A binder for this site on the single-stranded DNA-binding protein from Cryobacterium had a mixed chemical problem to solve. The surface offered aromatic rings and aliphatic side chains to cover, positively charged arginines to accommodate, and a strand with backbone groups available for hydrogen bonds. A minibinder of 63 residues had to meet these features while holding its own shape.

Target sequence: MTLHTQQSLSGFIASEAQQSVTENGETRFSVRIGQPHFRREDNGSFTVLEPTFHDLVAYRATADRALTRFAKGDSFIAEGYVRNFEIERDGEIIQREEFIAKKIGHDLARTNYDVDRKTRRSATGPERDASAVQQVISAEATPVRTGSSVLGI

Starting binder sequence: DEEAERQLEDLAPDLMRFLYLNGFRVEVTFPGGLSARQLIVEVQRTWRQFEAEAARRRAAAAQ

The predicted pose of the binder on its target:
């Protein structure tokens, strides 16, 4: 049995998202994304370059969720593929490419968020949110810090 | 060392994103001959300098 993999893309959201609808009535999410670039020189120096920008597109359920969950500046990881196509502009044929995101998520290391694992509510009880903050009642708890160095961003 | 190299690989993209989102259109070069750990320190120091500059720009724009 062989691992099944897909191509991935990572970067940051570089524009406001655009919402549209395809000819088949499907939701379309479109956004510019930025990719990092850097260069290591022969003498060992290291240069952080300006980003390059590209189009990322998602459809249907992925688009619906992305429209409300991503904002400019957010870091992301997406799984999908590159699509190449042509457009006509001022009488010229221009080659374009876009990444079609079958899946997209926030880059965990670069995003502070909680995962909501709420189960479906019982129809007979008061609403209870599984993510609700527990009250700490312990009177003797003195925190012990056993920290180690983490990334210094 | 390997851990420091991984940290640098994360830090450099983060600096680039910060620079772009804050309106800086620059390339930033760090000197050669530094270990990965020393480079991390230099990147972080440079980042703080740009943070201060971004804050100055925001303050000036608000006047």
């Amino acid at each position: 049995m062989t691992l099944h993999t897909q191509q991935s893309l990572s970067g940051f959201i570089a524009s406001e998202a655009q919402q549209s609808v395809t000819e088949n009535g499907e939701t379309r999410f479109s956004v510019r994304i930025g990719q990092p670039h850097f260069r290591r020189e022969d003498n060992g120096s290291f240069t952080v370059l300006e980003p390059t920008f590209h189009d990322l597109v998602a459809y249907r359920a992925t688009a619906d969720r992305a429209l409300t969950r991503f904002a400019k500046g957010d870091s992301f990881i997406a799984e999908g593929y590159v699509r190449n196509f042509e457009i006509e502009r001022d009488g010229e044929i221009i080659q374009r490419e876009e990444f079609i995101a079958k899946k997209i998520g926030h880059d965990l290391a670069r995003t502070n968020y909680d995962v909501d694992r709420k189960t479906r509510r019982s129809a007979t009880g008061p609403e209870r949110d599984a993510s609700a903050v527990q009250q700490v009642i312990s009177a003797e708890a003195t925190p012990v810090r056993t920290g180690s160095s983490v990334l210094g961003i | 060392d390997e851990e420091a190299e991984r940290q640098l690989e994360d830090l450099a993209p983060d600096l680039m994103r910060f620079l772009y989102l804050n309106g800086f259109r620059v390339e930033v070069t760090f000197p050669g001959g530094l270990s990965a750990r020393q480079l991390i320190v230099e990147v972080q120091r440079t980042w703080r300098q740009f943070e201060a500059e971004a804050a100055r720009r925001r303050a000036a724009a608000a006047q």

In the starting design, the binder's first helix lay across the target's F12, P36, F38, P51 and F53, and its acidic residues formed salt bridges with the target's R40 and R110. A short binder strand paired with the target's backbone at F46 and V48. Every structure here was modelled, and every effect on binding was judged by computer from the modelled interface, without measurement. Each mutant was built by substitution in the best design so far and compared with it.

## Mutant 1: Q44->E

Predicted binding strength for the Q44->E mutant seemed level with that of the starting design. Position 44 sat in the binder's second helix, where neither glutamine nor glutamate made lasting contact with the target. The added negative charge apparently had no target partner within reach, and the substitution was not kept.

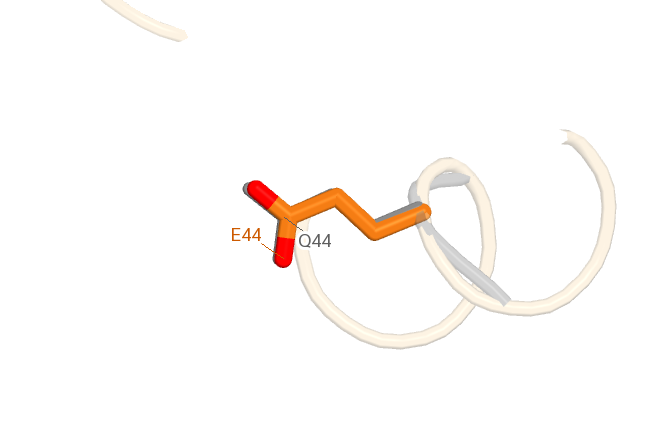
The Q44->E site, with the old binder laid onto the new pose, shows the old side chain in gray and the new one in orange; target residues, blue in these close-ups, are too distant to appear. These views use one predicted model apiece and draw its polar contacts as dashes; the description keeps to bonds found in a majority of the models.

## Mutant 2: D14->W and R25->G

The mutant combining D14->W and R25->G showed poorer predicted binding. In the first helix, the binder's D14 had rested against the target's R110 and formed a salt bridge with it. Tryptophan still lay against R110 and also reached the target's S75, but could not pair with the charge. In a binder loop, position 25 only grazed the target's E50, whether arginine or glycine. The pose moved, and the binder's E9 gained contact with the target's F38.

The lost salt bridge was a plausible cause, although the bulky ring or a looser loop could also have contributed. Both substitutions were dropped.

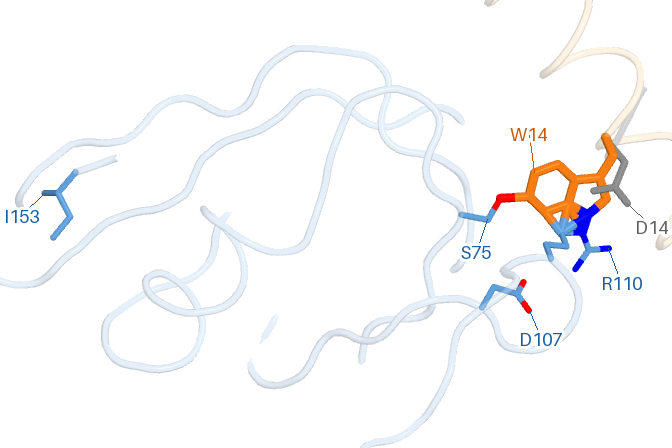
D14->W is shown with the target's S75, D107, R110 and I153.

## Mutant 3: Y20->R

For this binder, Y20->R was predicted to hinder binding severely. The tyrosine, in the first helix, had lain against the target's F12, P51 and F53, a nonpolar patch well suited to an aromatic ring. With arginine, the binder could not be placed reliably on the target, so there were no new contacts to interpret. A flexible, charged side chain was probably a poor cover for that patch. Y20 stayed.

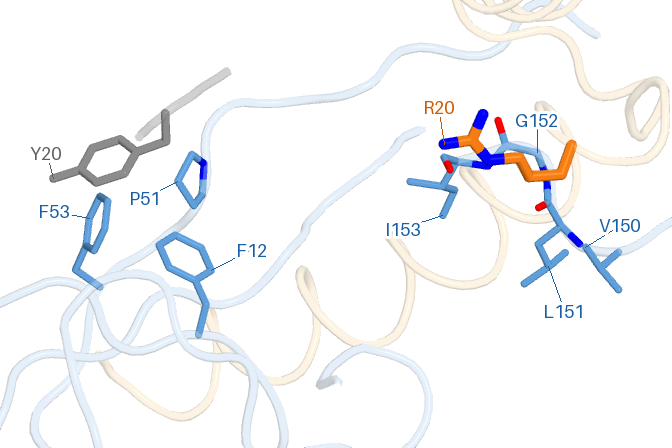
Y20->R, laid onto the earlier design's pose, is shown with target residues including F12, P51 and F53.

## Mutant 4: Q7->E and F30->E

There was reason to expect that Q7->E with F30->E would make binding much weaker. The binder's Q7, in the first helix, had no persistent target contact, whereas its F30 belonged to the short strand and made a backbone hydrogen bond with the target's F46. The mutant gave no trustworthy bound arrangement. Putting a charge in place of a ring at the paired strand was the likelier problem, but this pair could not establish that. Neither substitution was retained.

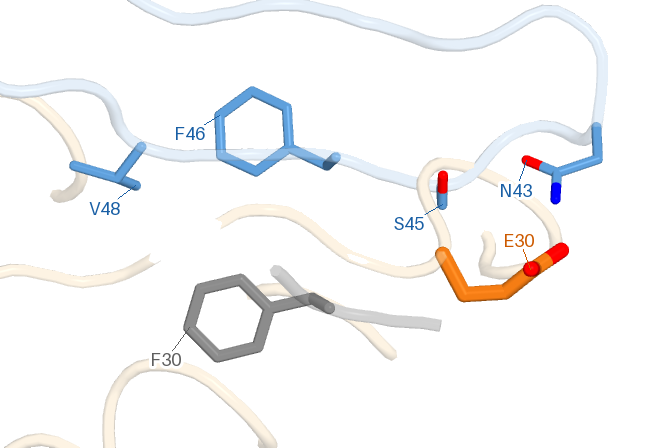
F30->E, laid onto the earlier design's pose, is shown with the target's N43, S45, F46 and V48.

## Mutant 5: F30->S

Computed binding strength for the F30->S mutant was far lower than for the best design so far. Serine preserved the backbone hydrogen bond with the target's F46, added another bond to that residue's backbone and nestled against it. The pose shifted, and the binder's G33 formed a backbone hydrogen bond with the target's N43.

These added contacts did not explain the decline. One inference was that the large nonpolar ring supported the binder's own structure and held the strand in position, which a small polar group could not do. F30 was kept.

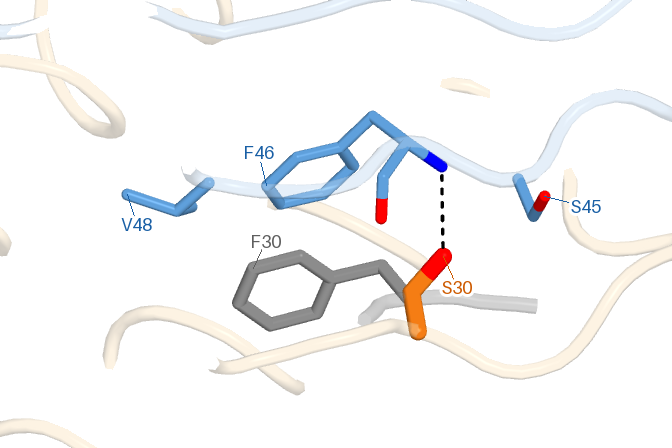
F30->S is shown with the target's S45, F46 and V48.

## Mutant 6: L21->V

The L21->V mutant showed poorer binding in the prediction. From the first helix, leucine had reached the target's K72 and G73, while the shorter valine only brushed G73. The binder's Y20 picked up contact with the target's A14, evidently without making up the difference. Valine's shorter reach may have been responsible, along with its branching near the backbone, which suits helices less well. Leucine remained.

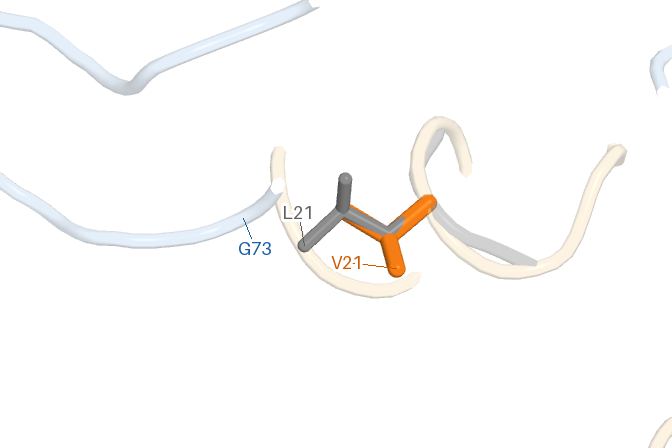
L21->V is shown with the target's G73, the old binder laid onto the new pose.

## Mutant 7: L15->F

In the model, L15->F helped binding. Leucine at this position in the first helix had hardly reached the target's V48, whereas phenylalanine settled against it. The larger ring probably filled nonpolar space beside the target strand that the binder already engaged through its backbone. This mutant became the best design so far, and F15 was carried forward.

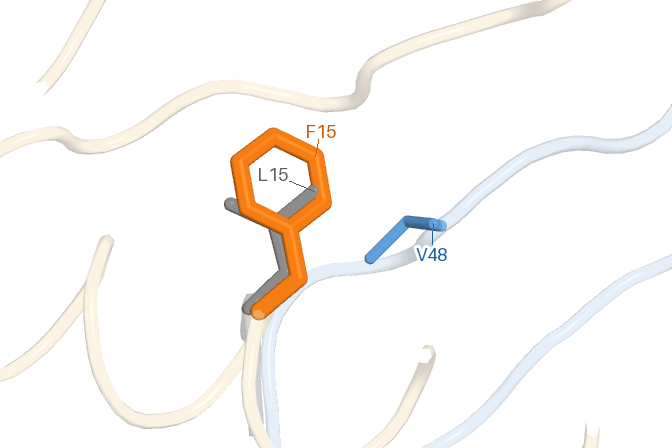
L15->F is shown with the target's V48.

## Mutant 8: L21->P and F30->R

L21->P together with F30->R was expected to make binding much weaker. The binder's L21 had been touching the target's G73, and its F30 had been bonded through the backbone to the target's F46. No dependable pose emerged for the mutant. Proline could have disrupted the helix, and arginine put a charge where the strand had carried a nonpolar ring. Either might have been enough, and both were discarded.

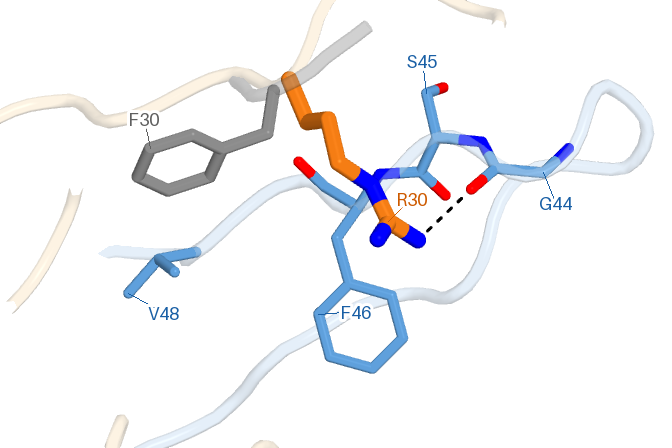
F30->R is shown with the target's G44, S45, F46 and V48.

## Mutant 9: P13->G

Predicted binding strength for the P13->G mutant seemed higher than for the best design so far. Proline, within the first helix, had pressed against the target's P36 and F38, and glycine made only glancing contact with them. The binder's E9 gained contact with the target's F38, while its M16 lost contact with the target's V48.

This exchange did not clearly explain the gain. Proline restricts the backbone and lacks the amide hydrogen used in helical hydrogen bonds, so removing it may have let the helix settle better. G13 was carried forward alongside F15.

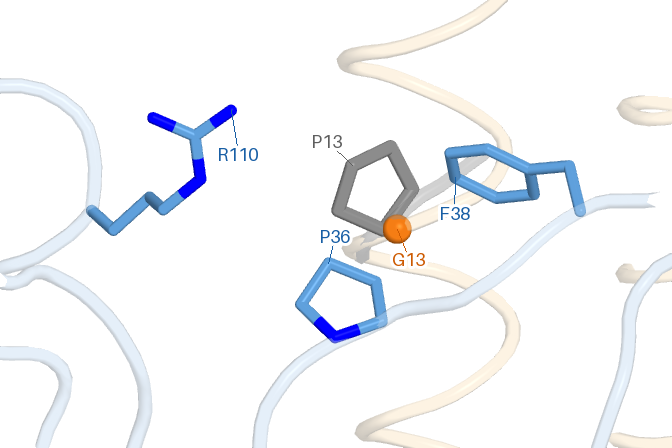
P13->G is shown with the target's P36, F38 and R110.

## Mutant 10: E27->M and F30->Q

The mutant carrying E27->M and F30->Q showed much poorer predicted binding. In the loop before the binder's strand, E27 had formed a salt bridge with the target's R39 and leaned on its L49. Methionine lost both interactions and merely skimmed the target's T47 and V48. Glutamine at binder position 30 kept the backbone bond to the target's F46, and the binder's M16 regained contact with V48.

As with serine, the backbone bond survived in a much poorer design, again suggesting a role for the ring itself. The cost of E27->M could not be separated out, and neither substitution was kept.

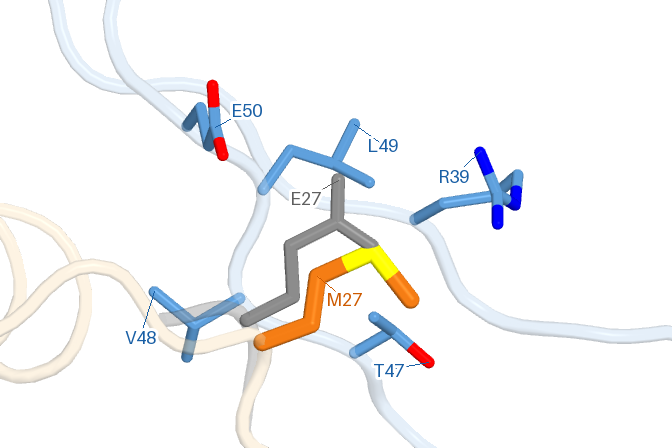
E27->M is shown with the target's R39, T47, V48, L49 and E50.

## Mutant 11: G13->K and M16->G

For this binder, G13->K with M16->G was predicted to help binding. Both positions lay in the first helix. Lysine restored close contact with the target's P36 and F38, probably through the nonpolar stretch of its side chain. Methionine had touched the target's F12, P36 and P51, whereas glycine only grazed V48 and P51. The binder's E27 also lost its salt bridge with the target's R39.

Lysine may have supplied useful contact without proline's constraints, or removing methionine may have let the helix sit more comfortably. Neither could be credited alone. Both joined F15 in the best design so far.

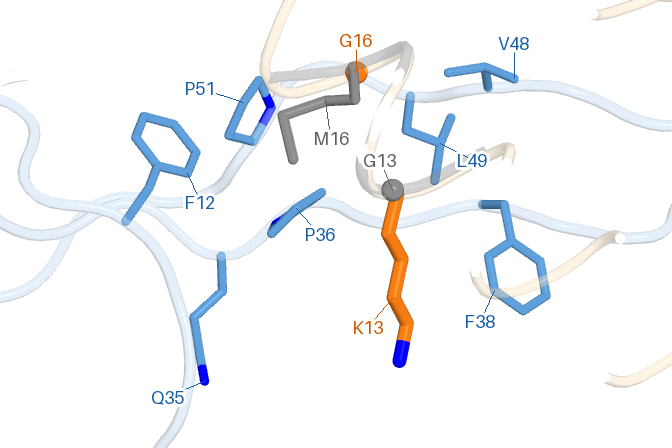
M16->G and G13->K are shown with target residues including F12, P36, F38, V48 and P51.

## Mutant 12: V28->L

There was reason to expect that V28->L would make binding neither stronger nor weaker. Both residues, in the binder's strand, made the same backbone hydrogen bond with the target's V48. That interaction did not involve the side chain, which may explain why a conservative nonpolar exchange was tolerated. Valine stayed.

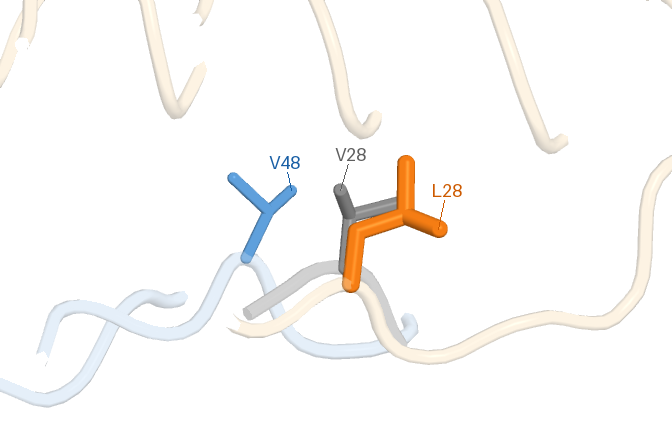
V28->L is shown with the target's V48.

## Mutant 13: E9->A and Y20->F

Modelled binding strength with E9->A and Y20->F was about level with that of the best design so far. In the first helix, alanine touched the target's F38 as glutamate had. Phenylalanine preserved tyrosine's contacts with the target's F12, P51 and F53 and added A14, while the binder's F30 came to rest against the target's F46. Set beside the arginine result, this suggested that the ring at position 20 mattered more than its hydroxyl. The pair was not adopted.

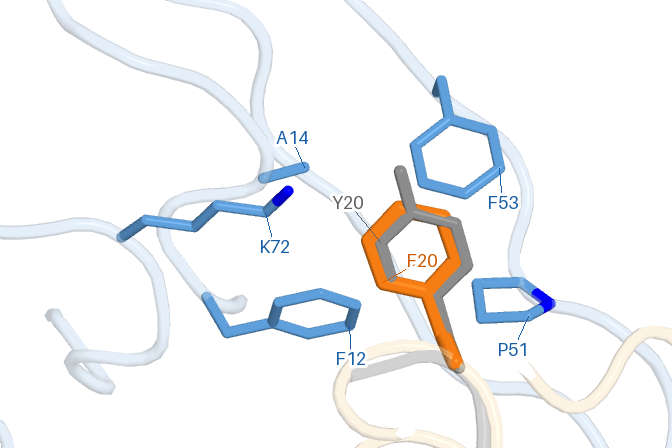
Y20->F is shown with the target's F12, A14, P51, F53 and K72.

## Mutant 14: E5->G and E9->Q

The mutant with E5->G and E9->Q showed essentially unchanged predicted binding. Near the start of the first helix, glycine gave up the salt bridge that E5 had made with the target's R40. Glutamine maintained position 9's contact with the target's F38. Unless the two effects cancelled, neither negative charge contributed much, perhaps because water competes well for exposed charges. Both glutamates remained.

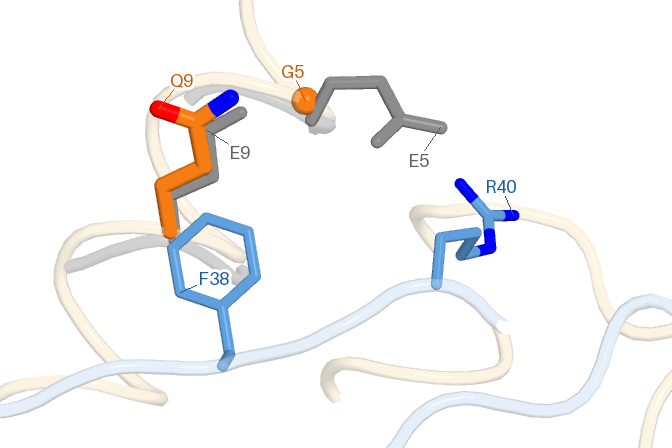
E9->Q and E5->G are shown with the target's F38 and R40.

## Mutant 15: D10->G

For this binder, D10->G was computed to be roughly neutral for binding. The aspartate, in the first helix, had formed a salt bridge with the target's R110, which glycine scarcely contacted. The binder's D14 remained available to pair with the same arginine, possibly making D10 redundant. The substitution was not carried forward.

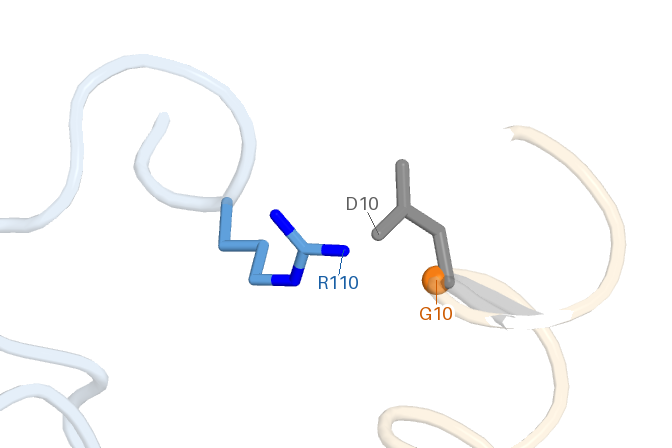
D10->G is shown with the target's R110.

## Mutant 16: K13->L and Y20->W

K13->L with Y20->W was expected to leave binding about as strong as before. Leucine kept lysine's contacts with the target's P36 and F38 and added H37, consistent with position 13 offering nonpolar surface more than charge. Tryptophan covered the target's F12, P51 and F53, as tyrosine had, and extended to A14 and K72. The broader contact brought no evident advantage, and neither substitution was kept.

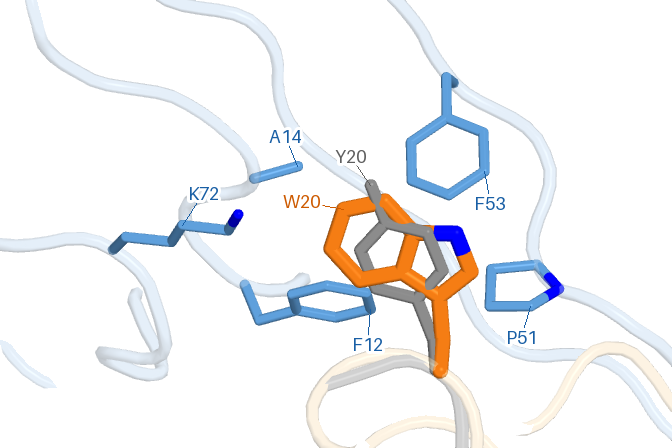
Y20->W is shown with the target's F12, A14, P51, F53 and K72.

## The final design and what the target favored

The best design overall was mutant 11, which differed from the start by P13->K, L15->F and M16->G. Its interface was modelled with confidence, and its predicted binding was far better than that of the starting design.

Final binder sequence: DEEAERQLEDLAKDFGRFLYLNGFRVEVTFPGGLSARQLIVEVQRTWRQFEAEAARRRAAAAQ

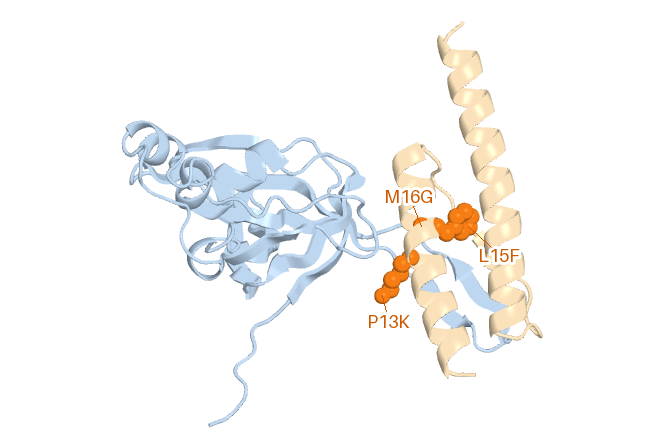
The whole final complex is shown with the target in pale blue, the binder in pale orange and the side chains that differ from the start as orange spheres.

The predictions favored a helix covering the target's nonpolar surface beside a strand paired with its backbone. Binder position 20 suited an aromatic ring against the target's F12, P51 and F53, with tyrosine, phenylalanine and tryptophan all appearing in comparable designs. Position 15 did better with phenylalanine against the target's V48, and position 21 with leucine reaching the target's K72 and G73. Position 13 accepted lysine or leucine against the target's P36 and F38, both tested with glycine at 16. In the strand, position 28 accepted valine or leucine, but every mutant that replaced F30 with a polar or charged residue fared far worse.

Salt bridges counted unevenly in the predictions. Those from the binder's E5 and D10 appeared dispensable, while D14 opposite the target's R110 seemed worth preserving, though it was never changed alone. The predictions argued against proline at 13, arginine at 20, valine at 21 and, most consistently, giving up the ring at 30.